Researcher: The binder covers a patch of helix and adjoining loop on a ferritin-like diiron domain-containing protein from Planctomycetota.

The target is: MASEALINQLNEILKHEWTGVAQYSQASFIIEGVWREVYADKFLGDAKESFGHAQLVGEKISALGGVPVATRNEIKQSKNLVEVLEFSRDFEAKAVEMYTQAIELAEPQRSLVVFLEDILKEEQEGVDEYTKLLRDTPASHASMSGEPVRKSG

The starting binder, a helical minibinder, is: QSIMDELDEMIAALEFVLNAIEKEPNADKEETKKQRKEAEEYKKQVEEIENNDDLSEEERERKGRRLLKKMNRFLKKVVLRLWALRKQ

Predicted structure:
Amino acid sequence: MASEALINQLNEILKHEWTGVAQYSQASFIIEGVWREVYADKFLGDAKESFGHAQLVGEKISALGGVPVATRNEIKQSKNLVEVLEFSRDFEAKAVEMYTQAIELAEPQRSLVVFLEDILKEEQEGVDEYTKLLRDTPASHASMSGEPVRKSG
Amino acid sequence: QSIMDELDEMIAALEFVLNAIEKEPNADKEETKKQRKEAEEYKKQVEEIENNDDLSEEERERKGRRLLKKMNRFLKKVVLRLWALRKQ
């Protein structure tokens, strides 16, 4: 019914969304600094959003005759807020690319395209939000207090 | 990191966010003035703890931690206001 290429792309998206649940949840638990309580709430919210997207995509894969994956990719983690914001922007940008590719594979199935576009819009909002946060808030702060401690001596 | 270093970082964060709010064209100027005044009151309290040589290290830590909690709640409030202004 749906092409194998489309099902494979949706499963890569689903794997990415499961990754987001884990990556954002862990970020909400481990970041440090004076900003931590504000951003922990944001990251937890984005973990919940990623779960909601995973649910939508997983159910769609099943409806299309595929088997939704229960795996994730490796997460990126840091206690440094600026690094986590960079990871998050990149994560959302990758999602935008992946949904865009899925939409190309879904053409000309209008209802499937609309379904994917609704999620793509939310992913682009995430890119925009993290881009603004990186521009306006933590970059200057990171040089004073948020330096990464992961570098080996 | 000492409690006084954390309090200084909190002051810097509050000033950064309030400066950003002041640049937003849709920000209510009276509300921004109130929040700036509240931030100045916290800054005075930090200075009082810093400059009180009669405090033991335990007392300074306790007073500083209590103040840090209040300032953190305030920081969250002003950050959420900034984010709301930027979504408009």

How do they meet?

Modeller: All structures and binding effects here are computed, not measured. The target presents a hydrophobic patch of Val34, Trp35, Val38, Tyr39 and Leu133, bordered by the acidic Glu37, Asp41 and Asp136. The binder rests its first and third helices on it. Each variant builds on the best design so far, the incumbent, and is compared with it.

Researcher: Assume V17S+E24L+E50D+N72Q were introduced. Is binding predicted to drop?

Modeller: No, it's predicted to rise, and this becomes the incumbent. Ser17 only grazes the target's Trp35, where valine packed. Gln72 still lies against the target's Glu37 but loses asparagine's hydrogen bond to the Val34 backbone. Positions 24 and 50 make no lasting contact. The binder's Lys76 now also reaches Glu37, and its Leu80 reaches Val38, which may explain the gain.

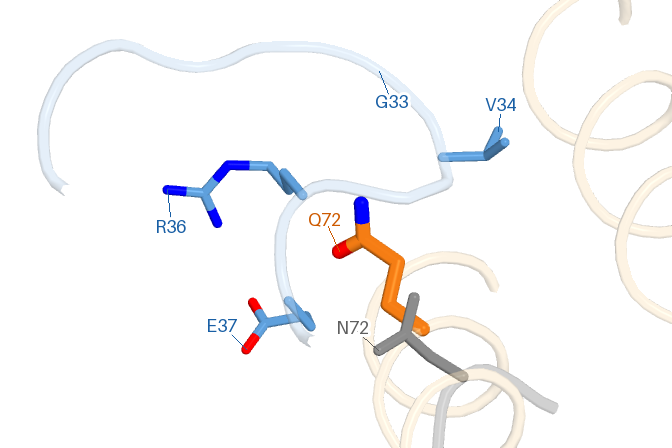
N72Q near the target's Val34 and Glu37, with the old side chain gray, the new one orange and target residues blue. In every panel, a dashed line is a polar contact in that particular model; the text goes by what most predictions agree on, which may be fewer bonds.

Researcher: Is S17D+L75I+K76R an upgrade?

Modeller: No, a large predicted downgrade, with no reliable pose. In the incumbent, Leu75 packs against the target's Trp35, while Lys76 lies along Glu37 and Val38 and forms a salt bridge with Asp41. Isoleucine and arginine preserve chemistry but alter shape, and Asp17 brings charge near Trp35. Any could be responsible.

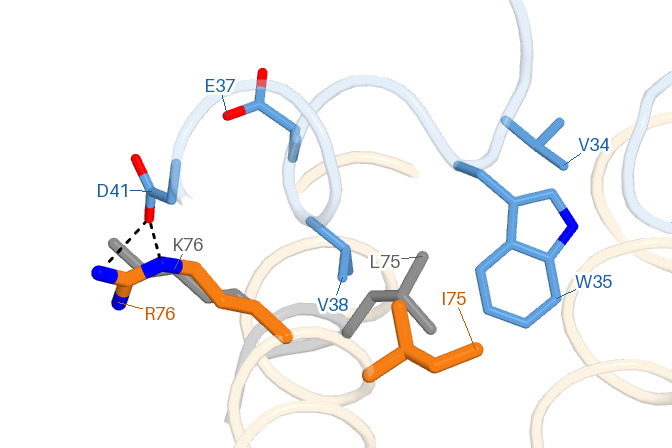
K76R and L75I beside the target's Trp35, Glu37, Val38 and Asp41.

Researcher: Tell me whether L24Q+K34R+E57P affects binding.

Modeller: It doesn't appear to in the predictions, so the incumbent stays. These binder positions, in a loop and the second and third helices, have no stable target contact before or after.

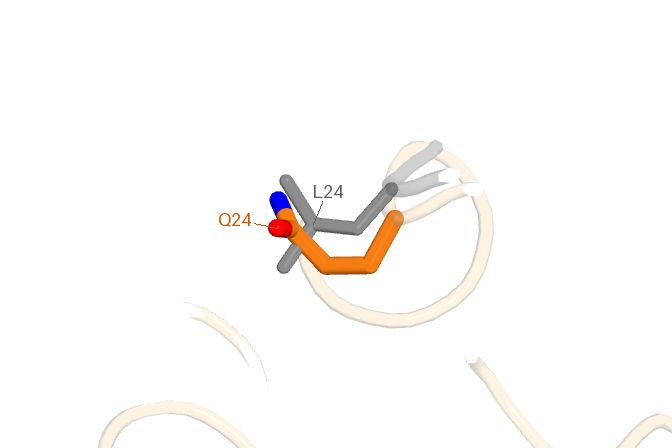
L24Q, with no target residue close enough to draw.

Researcher: What would you expect F16K+K76E+L80K+W83Y to do to binding strength?

Modeller: Probably weaken it greatly; no convincing pose is predicted. The binder's Trp83 spans the target's Val38, Tyr39, Lys42 and Leu133, and tyrosine offers a smaller ring. Lysines replace hydrophobic side chains that met Thr137, Pro138 and Val38, while Glu76 would face Asp41 with like charge.

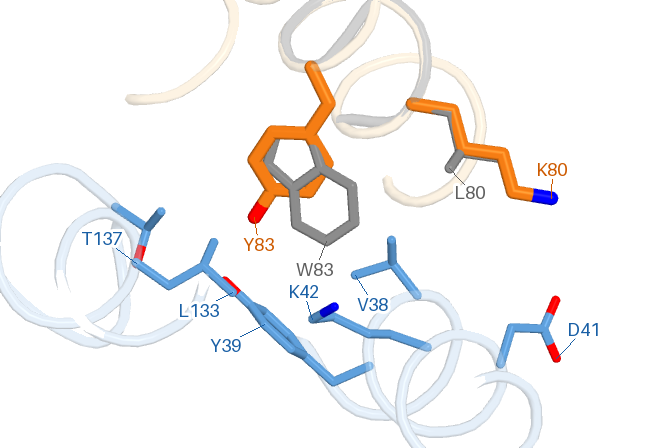
W83Y and L80K, laid onto the incumbent's pose, near the target's Val38, Tyr39, Lys42 and Leu133.

Researcher: For E9G+F16W+K76S, which way does binding move?

Modeller: Sharply downward in the model, which finds no dependable pose. Ser76 cannot form lysine's salt bridge with the target's Asp41. Glycine may loosen the first helix where Glu9 brushed Val34, and tryptophan adds bulk by Thr137 and Pro138.

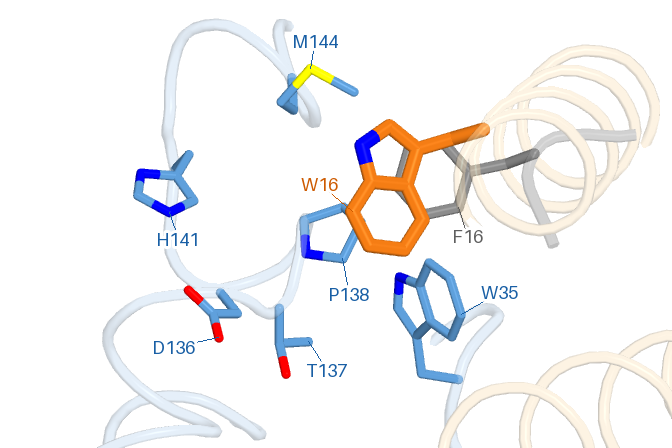
F16W near the target's Trp35, Thr137 and Pro138.

Researcher: Would F16A+S17G+L75K be a stronger or weaker candidate?

Modeller: Much weaker, by prediction, and its placement is uncertain. Lys75 puts a charge where leucine covered the target's Trp35, a plausible cost. Ala16 also removes the ring beside Pro138, and Gly17 may destabilize the first helix.

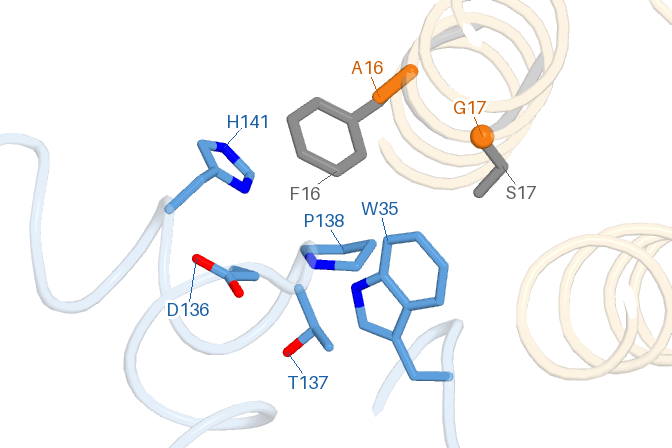
F16A and S17G, laid onto the incumbent's pose, near the target's Trp35, Thr137 and Pro138.

Researcher: Suppose we introduce S17V+R60K+Q72N+R86Q. Is binding predicted to drop?

Modeller: Yes, it's predicted to drop. The restored Val17 packs against the target's Trp35 and Pro138, and Asn72 stays by Glu37. Gln86 loses arginine's faint contact with Asp136; position 60 stays off the interface. The pose shifts, separating the binder's Lys76 from Glu37, Val79 from Trp35 and Leu80 from Val38. Extra first-helix packing seems not to repay those third-helix losses.

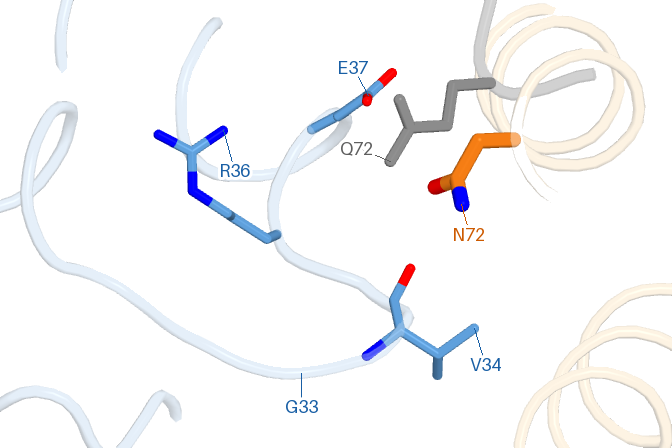
Q72N beside the target's Val34 and Glu37.

Researcher: Is A13D+K76Y+V79W an upgrade?

Modeller: No, a steep computed downgrade, without a trustworthy pose. The binder's small Ala13 and Val79 both sit against the target's Trp35, with Val79 also meeting Val38. Charge at one and bulk at the other probably fit badly, and Tyr76 gives up the Asp41 salt bridge.

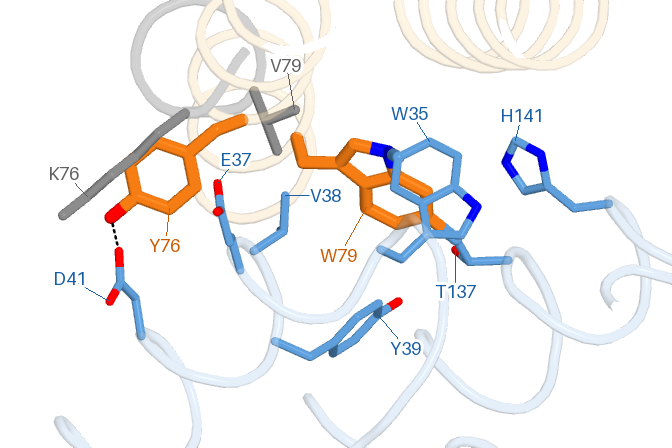
V79W and K76Y near the target's Trp35, Val38 and Asp41.

Researcher: Does F16S+K23A+N51D+R73K affect binding?

Modeller: Not appreciably, as modelled, and the incumbent stands. Ser16 loses phenylalanine's packing against the target's Thr137 and Pro138, and the binder's Leu80 leaves Val38. The other replacements sit off the interface. The Phe16 ring thus looks dispensable, so losing it is unlikely to explain the earlier collapses alone.

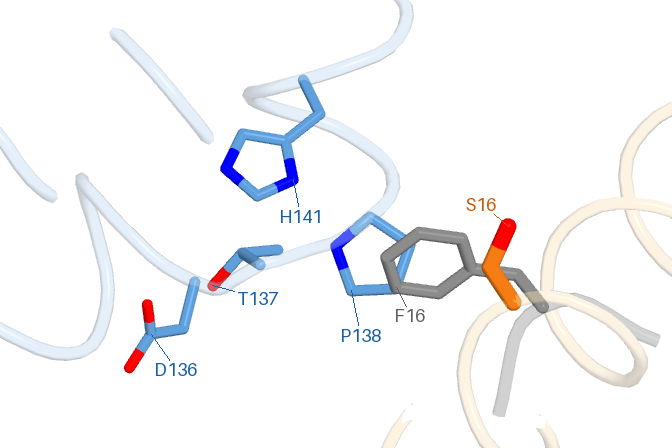
F16S near the target's Thr137 and Pro138.

Researcher: What would you expect from E9M+S17D+L75I+K76E?

Modeller: Much weaker predicted binding, with no settled pose. Glu76 reverses the charge facing the target's Glu37 and Asp41, inviting repulsion. Met9 replaces a glancing contact with Val34. Asp17 and Ile75, both by Trp35, recur from an earlier losing variant, so the blame remains shared.

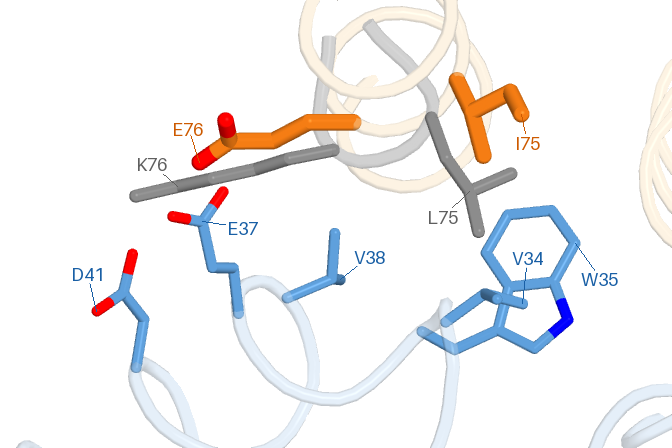
K76E and L75I beside the target's Trp35, Glu37 and Asp41.

Researcher: Indicate the direction of any change for E6Y+E9M+F16K.

Modeller: Downward: predicted binding deteriorates, and no pose is convincing. The binder's Glu6 and Glu9 only skim the target's Val34, and lysine replaces the ring by Pro138. Since serine is tolerated at 16, these modest contacts don't readily explain the loss.

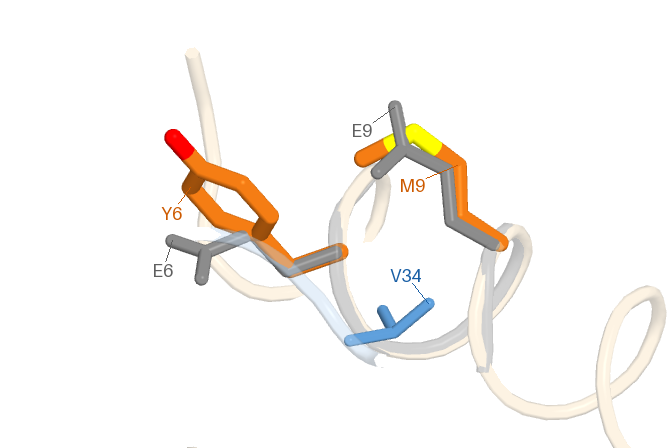
E9M and E6Y, laid onto the incumbent's pose, near the target's Val34.

Researcher: Would A13G+L75A+V79N be stronger or weaker?

Modeller: Weaker, the predictions suggest. Gly13 and Ala75 only brush the target's Trp35, where their predecessors packed, and polar Asn79 retains only Val38. The binder shifts, gaining first-helix packing and a hydrogen bond from its Gln72 to the Val34 backbone, but loosening around Glu37 and Val38. Thinner hydrophobic cover over Trp35 is a likely cost.

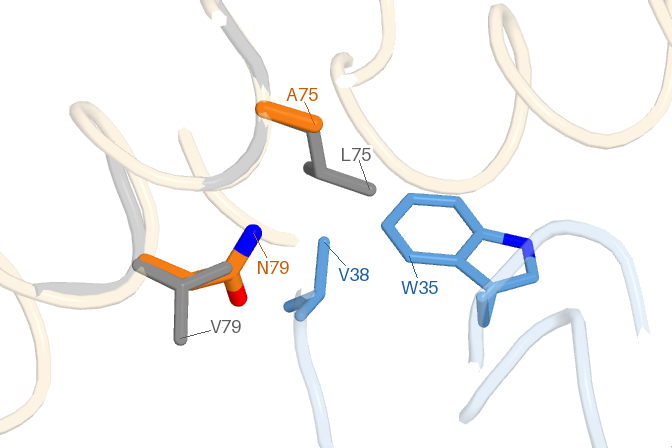
V79N and L75A near the target's Trp35 and Val38, with the old binder laid onto the new pose.

Researcher: With K29P+K34R+L68F, is binding predicted to drop?

Modeller: No, it's predicted to rise, making this the incumbent. Leu68 had no lasting target contact, whereas the larger Phe68 reaches the target's Val34, and the binder's Leu75 now packs there too. Covering that hydrophobic loop residue plausibly helps, although Pro29 and Arg34, away from the target in the second helix, could contribute indirectly.

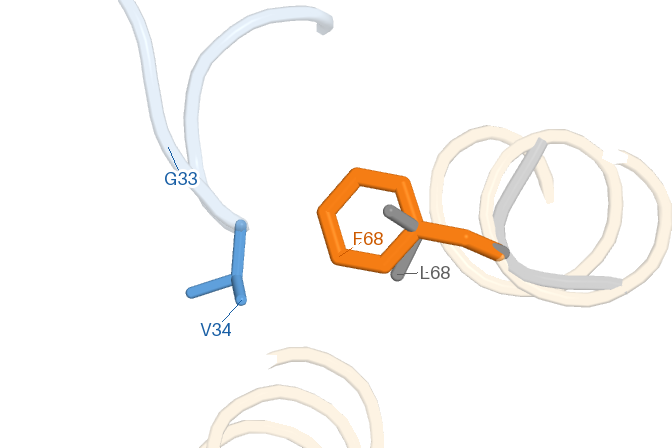
L68F beside the target's Gly33 and Val34, with the old binder laid onto the new pose.

Researcher: Is K43A+E47D+D54S an upgrade?

Modeller: No, more of a sidegrade by prediction, so it isn't kept. None of these binder positions held the target before. Asp47 now forms a salt bridge with the target's Arg150, which Ala43 skims, and the first helix picks up Arg150 and Met144. Ser54 stays clear. These contacts near the target's tail, which may be flexible, bring no evident benefit.

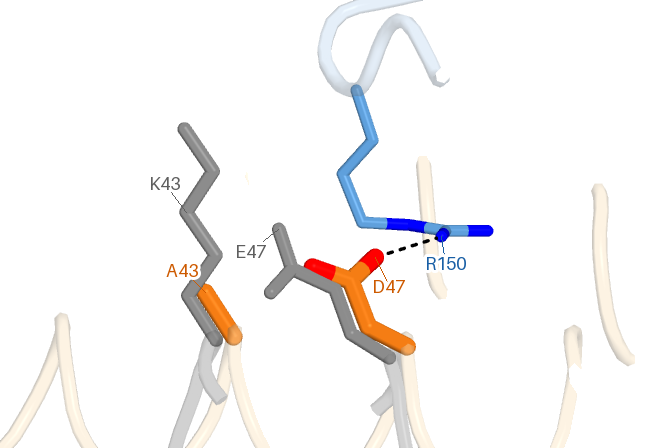
E47D and K43A near the target's Arg150.

Researcher: Tell me whether M4F+L75D+K76Q+V79L affects binding.

Modeller: It seems to: modelled binding weakens severely, leaving no credible pose. Asp75 puts charge against the target's Val34 and Trp35, Gln76 forfeits the Asp41 salt bridge, and Leu79 may crowd Trp35 and Val38. Phe4 replaces a methionine that lay against Arg150.

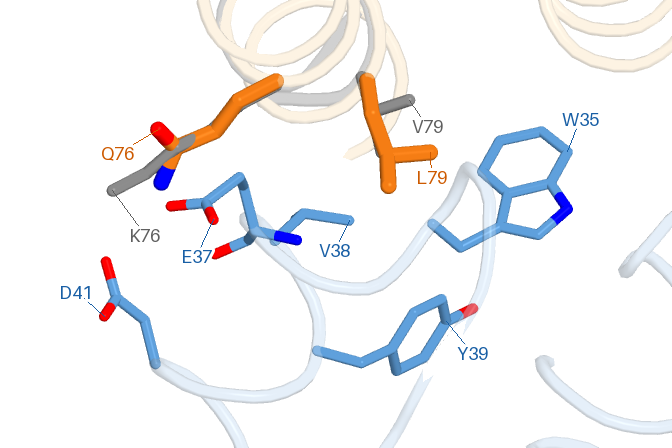
K76Q and V79L, laid onto the incumbent's pose, near the target's Trp35, Val38 and Asp41.

Researcher: What would you expect M10A+D50E+R86E to do?

Modeller: Probably strengthen predicted binding, and it becomes the incumbent. Arg86 paired with the target's Asp136; Glu86 pairs with Lys132 instead, so this edge offers partners for either charge. Ala10 only grazes Val34, where methionine packed, and Glu50 drops aspartate's salt bridge with Arg150. The pose shifts, bringing the binder's Gln72 onto Val34. Better seating may explain the gain, but no replacement is isolated.

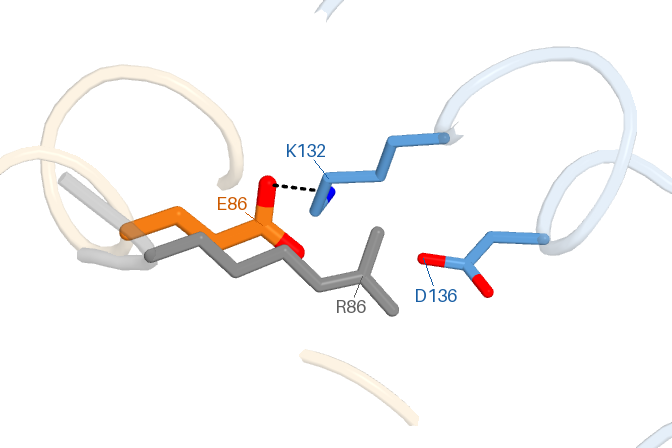
R86E near the target's Lys132 and Asp136.

Researcher: Which design is best overall?

Modeller: That last one, predicted to be far better than the start, with a confidently modelled interface. It carries M10A+V17S+E24L+K29P+K34R+L68F+N72Q+R86E, with position 50 back at glutamate.

Its sequence is: QSIMDELDEAIAALEFSLNAIEKLPNADPEETKRQRKEAEEYKKQVEEIENNDDLSEEERERKGRRLFKKMQRFLKKVVLRLWALEKQ

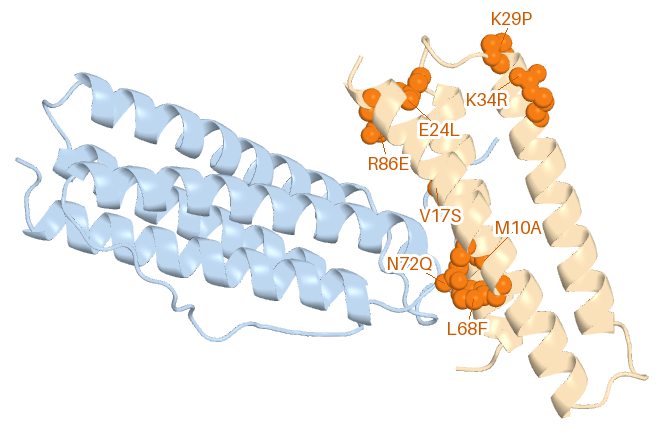
The final complex, with the target pale blue, the binder pale orange and side chains that differ from the start as orange spheres.

Researcher: What does this target want from a binder?

Modeller: The predictions favor hydrophobic cover, mostly from the third helix. The binder's Phe68 and Leu75 cover the target's Val34; its small Ala13, with Leu75 and Val79, surrounds Trp35; and its Val79, Leu80 and broad Trp83 meet Val38, with Trp83 extending to Tyr39 and Leu133.

Around that core, they favor complementary polar groups: the binder's Lys76 against Asp41, Lys69 against Glu37, Glu86 against Lys132, and Gln72 hydrogen-bonded to the Gly33 backbone. Phe16 and contacts with the target's tail seem optional.

They disfavor charge or marked size changes around Trp35. Every variant replacing Leu75, Lys76 or Val79 fares worse, even with similar side chains. Those replacements always come with others, so keeping these positions is a well-supported precaution, though no single one is proven essential.